# Designing a nanobody against a probable nicotinate-nucleotide adenylyltransferase

The target is a probable nicotinate-nucleotide adenylyltransferase from the Bacteroidota/Chlorobiota group.

Target sequence: MKTNIGLFGGAFDPIHLGHVAVVDSLLHHPELDEVWVVPTFHPSHRDKATIPFDDRVRLCETVFRDAPKVKVQALEKYLPPPSYTLKTLEFLQNEHPDYDFILCMGEDSARSLHQWFGYEQIIEKHRIFVAQRSESHKSDYDSDVRFHIEVIDHPMIDISSTESRERIVMHKALDEFLPEPVLTYLKEHPTLFH

Starting nanobody, numbered sequentially along its chain: QVQLVETGGGLVQPGGSLRLSCTASGFLWLFFYTTWYRQAPGKQRELVAVIGQNGSSPNYTDSVRGRFTISRDNTKNMVYLQMNSLKPEDTAVYYCNVFLSDSWGQGTQVTVSS

All structures and binding effects described here are computed predictions, not measurements.

## L28I and W29S

Each variant is built on the template, the best design so far, which at first is the starting nanobody. It has no reliable pose on the target, so its CDR1 residues Leu28 and Trp29 have no known partners. What happens when L28I reshapes one side chain and W29S shrinks the other?

Predicted binding stays about the same, and the template is kept. The variant also lacks a reliable pose, leaving no contacts to interpret.

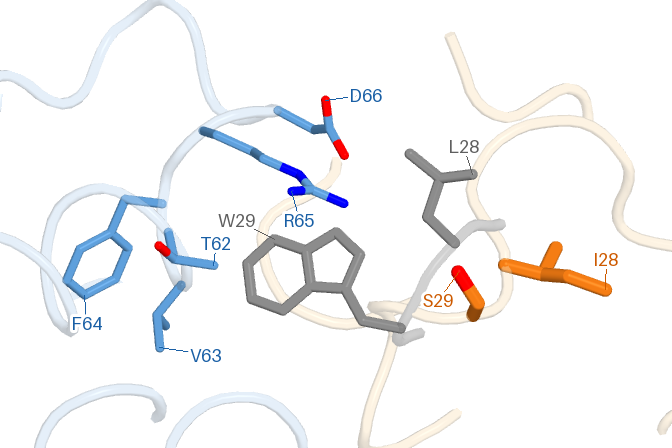
The binder's L28I and W29S near target Thr62, Val63, Phe64, Arg65 and Asp66, with old side chains in gray, new ones in orange and target residues in blue. In every panel, a dashed line is a polar contact in that particular model; the description keeps to bonds found in a majority of the models.

## F32G, Y33E and N59R

F32G and Y33E replace two CDR1 rings with glycine and an acid, while N59R adds a positive charge to CDR2. None of the old residues has an established contact. Can charge stand in for aromatic surface?

The combination is predicted to weaken binding and is dropped. No settled pose emerges. Losing two rings may remove useful packing surface, but the three effects cannot be separated.

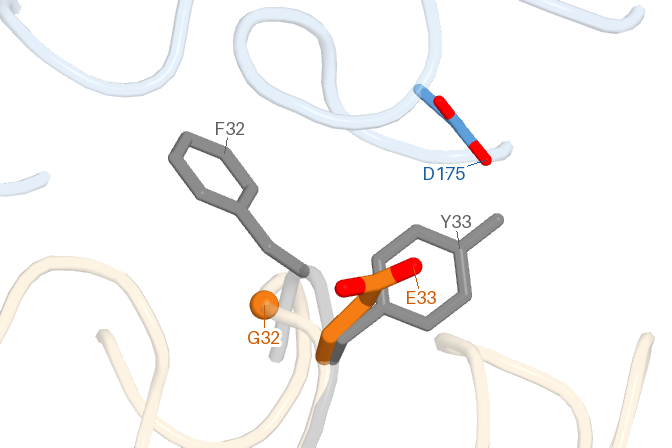
Y33E and F32G near target Asp175, with the old binder laid onto the new pose.

## L28I

The binder's Leu28, with no known partner, becomes isoleucine again, this time alone. Does moving a branch along the side chain matter?

Predicted binding is essentially unchanged, so the template stays. The pose remains uncertain, and so conservative a swap probably offers the target little that is new.

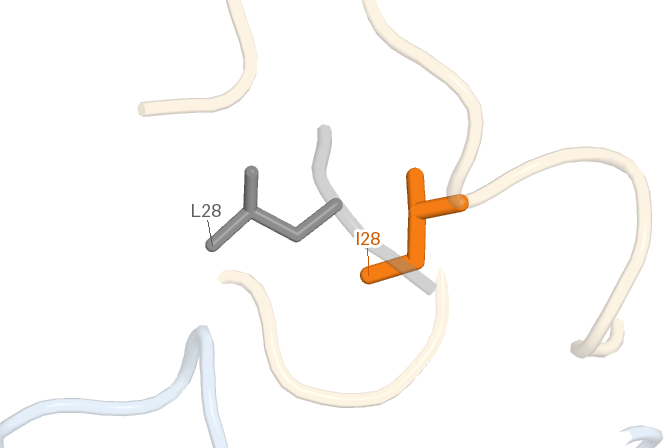
L28I, with the old binder laid onto the new pose and no target residue close enough to draw.

## S56P

The binder's Ser56 lies in CDR2 and has no assigned contact. Proline would restrict its backbone and remove an amide hydrogen. How does the loop take to stiffening?

S56P is predicted to weaken binding, and serine stays. There is still no dependable pose, though one possibility is that the loop needs a shape proline cannot adopt.

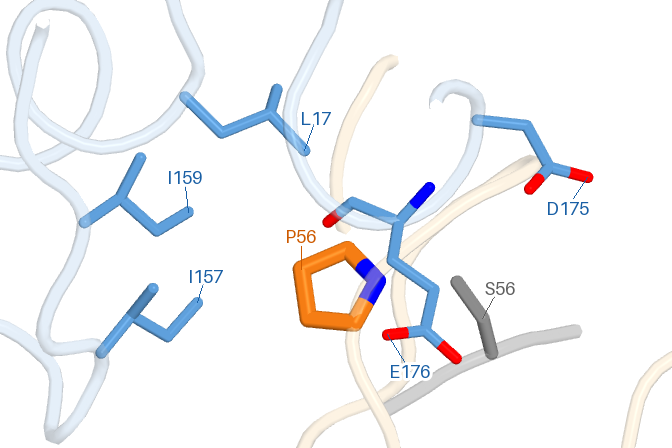
S56P near target Leu17, Ile157, Ile159, Asp175 and Glu176, with the old binder laid onto the new pose.

## L28Y and L100I

L28Y puts a ring into CDR1, and L100I moves a branch closer to the CDR3 backbone. Neither leucine has a defined partner. What do these new shapes do?

Together they weaken predicted binding and are discarded. With the pose unresolved, contacts cannot explain the loss.

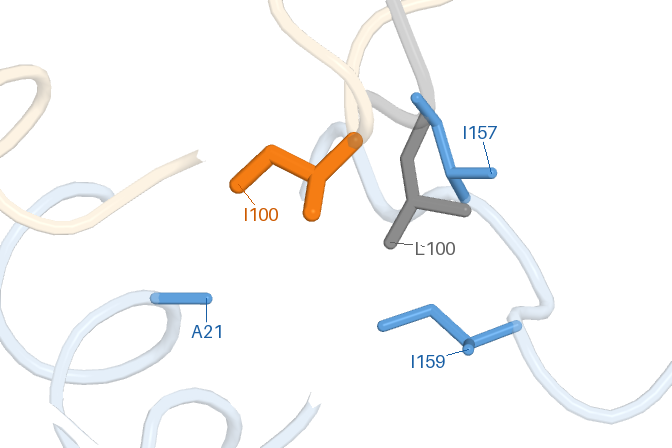
L100I near target Ala21, Ile157 and Ile159.

## W29I and S57K

W29I trades a CDR1 ring for a smaller hydrophobic group, and S57K gives CDR2 a long, positive side chain. Neither old residue has a known contact. Will the pair change anything?

Weaker binding is predicted, so neither is kept. This variant finds no consistent placement either, and the cause is unclear.

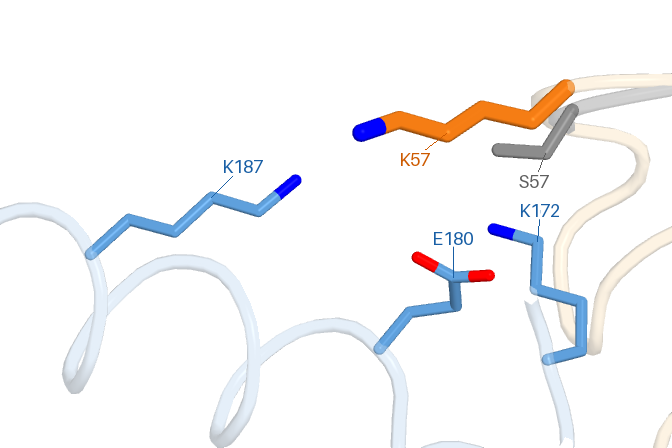
S57K near target Lys172, Glu180 and Lys187.

## L28T and F31W

The binder's Leu28 and Phe31, both without established partners, become a small polar threonine and a larger tryptophan. How does this redistribution of CDR1 bulk fare?

It is predicted to strengthen binding, and the variant becomes the template. A defined pose now appears, although Thr28 only grazes target Asp66 and Trp31 makes no persistent contact. These contacts do not explain the gain. The pair may act indirectly, through the shape of the loop.

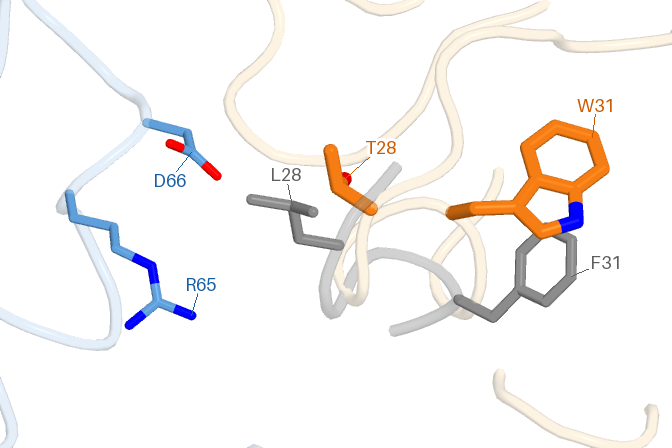
L28T and F31W near target Arg65 and Asp66.

## V50F, F99I and L100K

In the template, CDR2's Val50 rests against target Met156 and Ile157. In CDR3, Phe99 lies against target Val20, Ala21, Asp24 and Ile157. Its neighbor Leu100 meets target Val20, Val23, Asp24 and Phe64, with a backbone hydrogen bond to Asp24. What follows from enlarging the first, shrinking the second and charging the third?

The variant is predicted to weaken binding greatly and is set aside. The defined pose is lost. Lysine probably suits the largely nonpolar surroundings poorly, but either size change could also disrupt the fit.

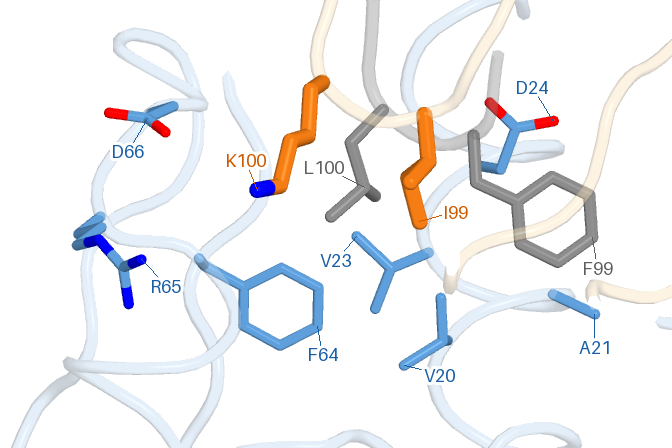
L100K and F99I near target Val20, Ala21, Val23, Asp24 and Phe64.

## Y33F, V50I and S56N

The binder's Tyr33 leans on target Leu17, Val50 on Met156 and Ile157, and Ser56 on Glu176. These substitutions remove a hydroxyl, add a carbon and introduce an amide, respectively. How much do such modest changes count?

They are predicted to weaken binding, and the template stands. The variant has no reliable pose. The fit may be sensitive to small details, though no single substitution can be blamed.

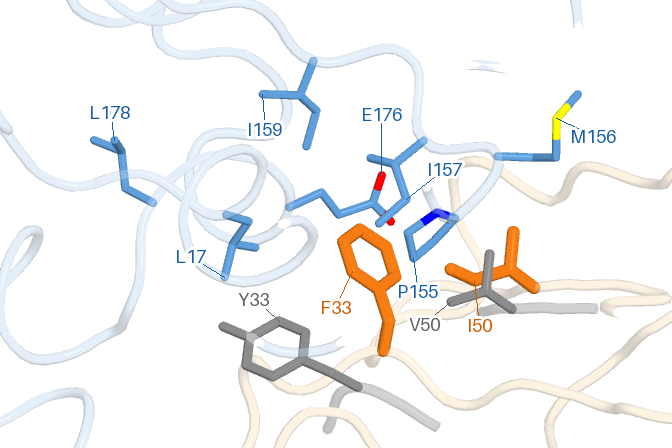
Y33F and V50I near target Leu17, Pro155, Met156, Ile157, Ile159 and Glu176.

## F99K

The binder's Phe99 contacts target Val20, Ala21, Ile157 and the acidic Asp24. Lysine would give up the ring but could pair with that acid. Which matters more?

F99K is predicted to weaken binding sharply and is rejected. The pose is no longer defined. Because this substitution comes alone, it suggests that the patch needs broad nonpolar coverage, which a possible salt bridge cannot replace.

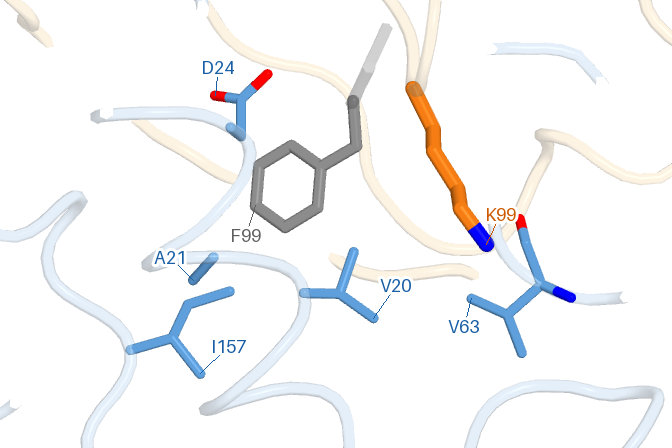
F99K near target Val20, Ala21, Asp24, Val63 and Ile157, with the variant laid onto the earlier design's pose.

## Y33P, V50S and F99L

The binder's Tyr33 touches target Leu17, Val50 touches Met156 and Ile157, and Phe99 spans Val20, Ala21, Asp24 and Ile157. Can three smaller, uncharged residues do the same work?

Predicted binding weakens, so the template is retained. Again there is no settled pose. Reduced packing is a plausible cause, although proline may also distort CDR1.

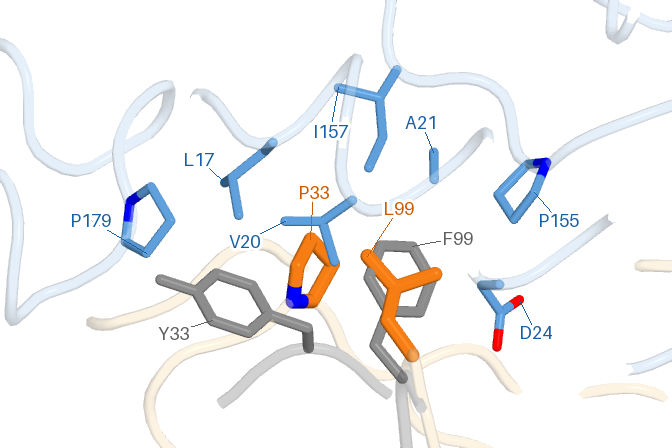
F99L and Y33P near target Leu17, Val20, Ala21, Asp24, Pro155, Ile157 and Pro179.

## T28R, S101N and D102T

The binder's Thr28 brushes target Asp66, while Ser101 and Asp102 in CDR3 only skim target His28 and Lys69, respectively. The substitutions add a positive charge, introduce an amide and remove a negative charge. What comes of altering such light contacts?

This variant is predicted to strengthen binding greatly and becomes the template. Arg28 just reaches target Arg65, Asn101 forms a backbone hydrogen bond to target His28, and Thr102 settles against target Leu27. Elsewhere, the binder's Trp31 now packs against target Thr62 and Glu180, and its Gln53 hydrogen-bonds to the backbone of target Leu178.

Removing an acid may suit the nonpolar Leu27, and the scattered gains suggest that the whole binder seats better. The credit belongs to the three substitutions as a group.

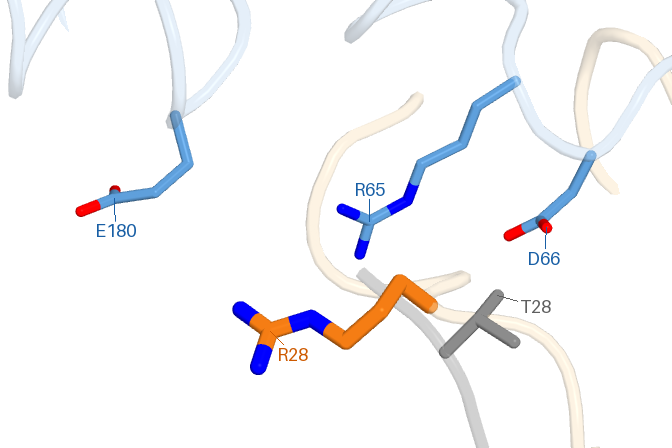
T28R near target Arg65, Asp66 and Glu180.

## Y33G, S57A and V98P

The binder's Tyr33 now packs against target Leu17 and Ile157 and hydrogen-bonds to the backbone of Glu176. Its Ser57 also hydrogen-bonds to Glu176, while Val98 in CDR3 grazes target Asp24. What happens with glycine, alanine and proline in their places?

The trio is predicted to weaken binding and is not kept. Gly33 has no lasting contact, Ala57 only brushes target Ile157, and Pro98 still grazes Asp24. The binder's Asn54 and Ser56 gain backbone-directed hydrogen bonds to target Asp175 and Glu176, but its Leu47, Asn54 and Phe99 lose packing on Met156, Asp175 and Pro155, respectively. The lost ring and hydroxyls probably outweigh the new bonds.

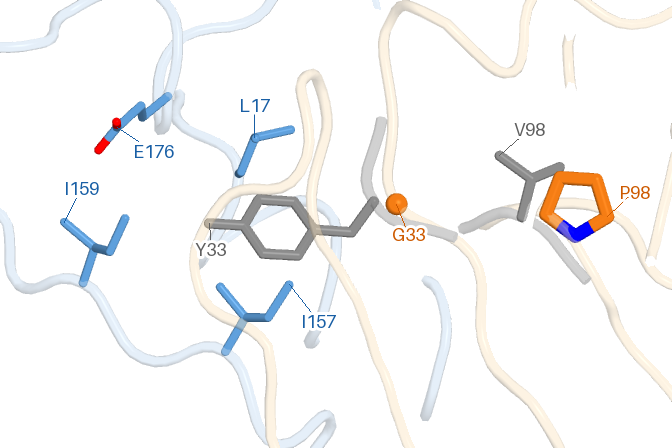
Y33G and V98P near target Leu17, Ile157, Ile159 and Glu176.

## Y33R

The binder's Tyr33 combines packing on target Leu17 and Ile157 with a hydrogen bond to the Glu176 backbone. Arginine is also large and can donate hydrogen bonds. Can it fill both roles?

Much weaker binding is predicted, and tyrosine stays. The pose shifts, leaving Arg33 only glancing off target Met156. The binder's Val50 loses its packing on Met156, its Asn59 loses a hydrogen bond to that residue's backbone, and its Asn54 no longer packs on target Asp175. The site seems to need a ring and hydroxyl together, which fits the losses in every variant that replaces Tyr33.

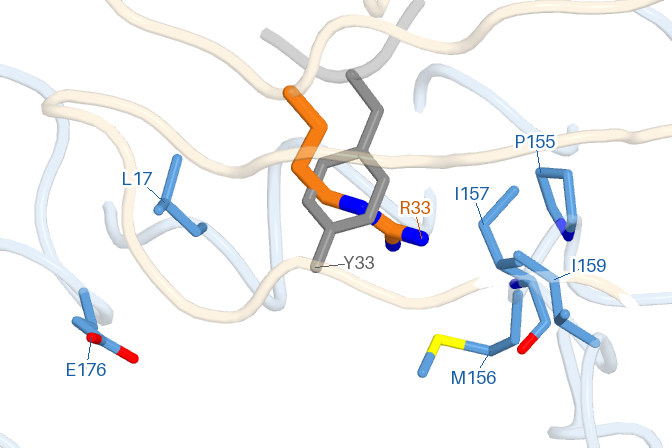
Y33R near target Leu17, Pro155, Met156, Ile157, Ile159 and Glu176.

## N54S and S56G

In CDR2, Asn54 packs against and hydrogen-bonds to target Asp175, while Ser56 lightly touches Glu176. How does trimming both side chains affect the fit to this acidic loop?

The pair is predicted to strengthen binding and enters the template. Ser54 keeps the packing on Asp175 and hydrogen-bonds to both acids, while Gly56 makes a backbone hydrogen bond to Glu176. Small residues may let the loops approach more closely. That agrees with the losses in variants carrying proline or asparagine at binder position 56, though glycine is not tested alone.

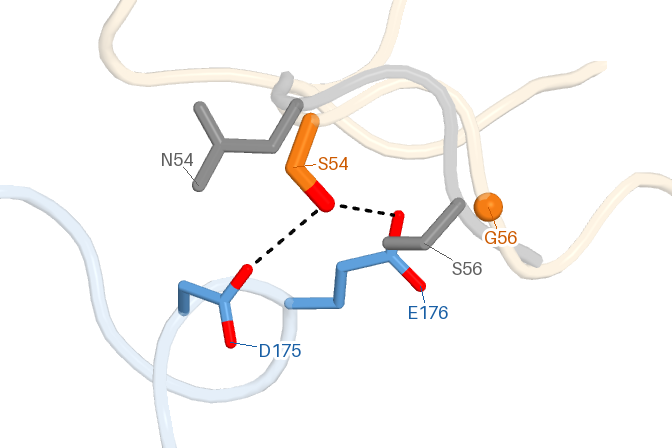
N54S and S56G near target Asp175 and Glu176.

## F27R

The binder's Phe27, in CDR1, makes only a faint contact with target Arg65, next to Asp66. What does a positive charge do here?

F27R is predicted to strengthen binding and is carried forward. Arg27 itself holds no steady contact. The binder's Gln1 gains a hydrogen bond to the backbone of target Asp66 and its Gln53 gains a backbone hydrogen bond to Glu176, while its Ser54 loses the bond to Asp175. The benefit appears indirect, perhaps because an exposed ring gives way to a soluble side chain and the loop resettles.

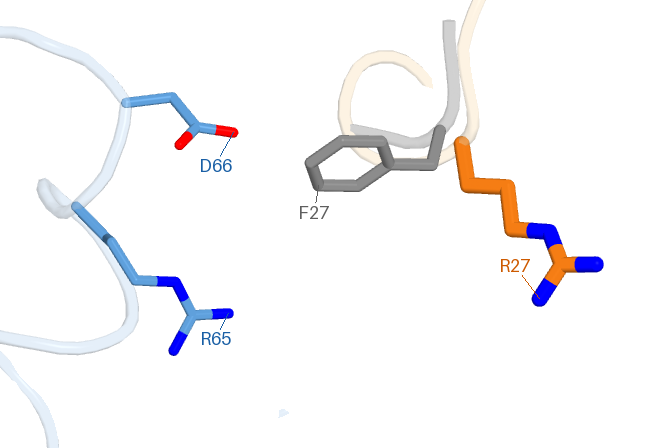
F27R near target Arg65 and Asp66.

## What the predictions favor for this target

The best design overall carries F27R, L28R, F31W, N54S, S56G, S101N and D102T. It has a confidently modelled interface and is predicted to bind far more strongly than the starting nanobody.

Final sequence: QVQLVETGGGLVQPGGSLRLSCTASGRRWLWFYTTWYRQAPGKQRELVAVIGQSGGSPNYTDSVRGRFTISRDNTKNMVYLQMNSLKPEDTAVYYCNVFLNTSWGQGTQVTVSS

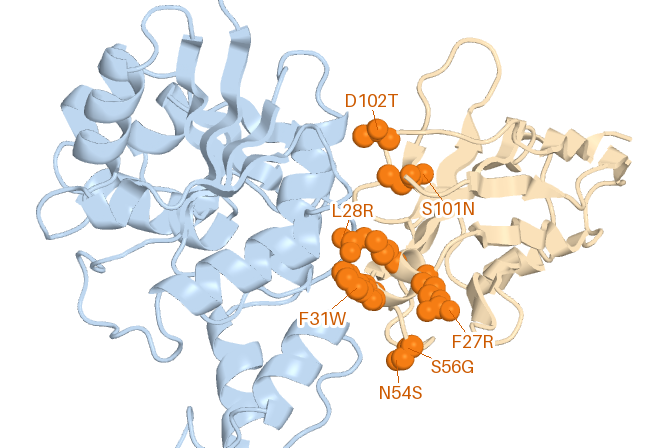
The final complex, with the target in pale blue, the binder in pale orange and side chains that differ from the start as orange spheres.

The predictions favor a hydrophobic center. The binder's Phe99 and Leu100 cover the target helix around Val20 and Asp24, and its Tyr33 lies across Leu17, Ile157 and Ile159 while bonding to the Glu176 backbone. Single substitutions support keeping the aromatic residues at positions 33 and 99. Further packing comes from the binder's Leu47 and Val50 near target Met156, Phe32 on Val20 and Val63, and Trp31 on Thr62, Glu180 and Pro181.

Around this center, the predictions favor polar residues. The binder's Gln53, small Ser54 and Gly56 hydrogen-bond to the target's Asp175 to Leu178 stretch. Its neutral Asn101 and Thr102 meet target His28 and Leu27, and in the final model its Arg28 forms a salt bridge with target Asp66, despite the like charge of nearby Arg65.

The changes to avoid are positive charges at binder positions 33 and 99 and proline at 56. On less direct evidence, the predictions also disfavor charging Leu100, resizing Val50 or shrinking the central rings.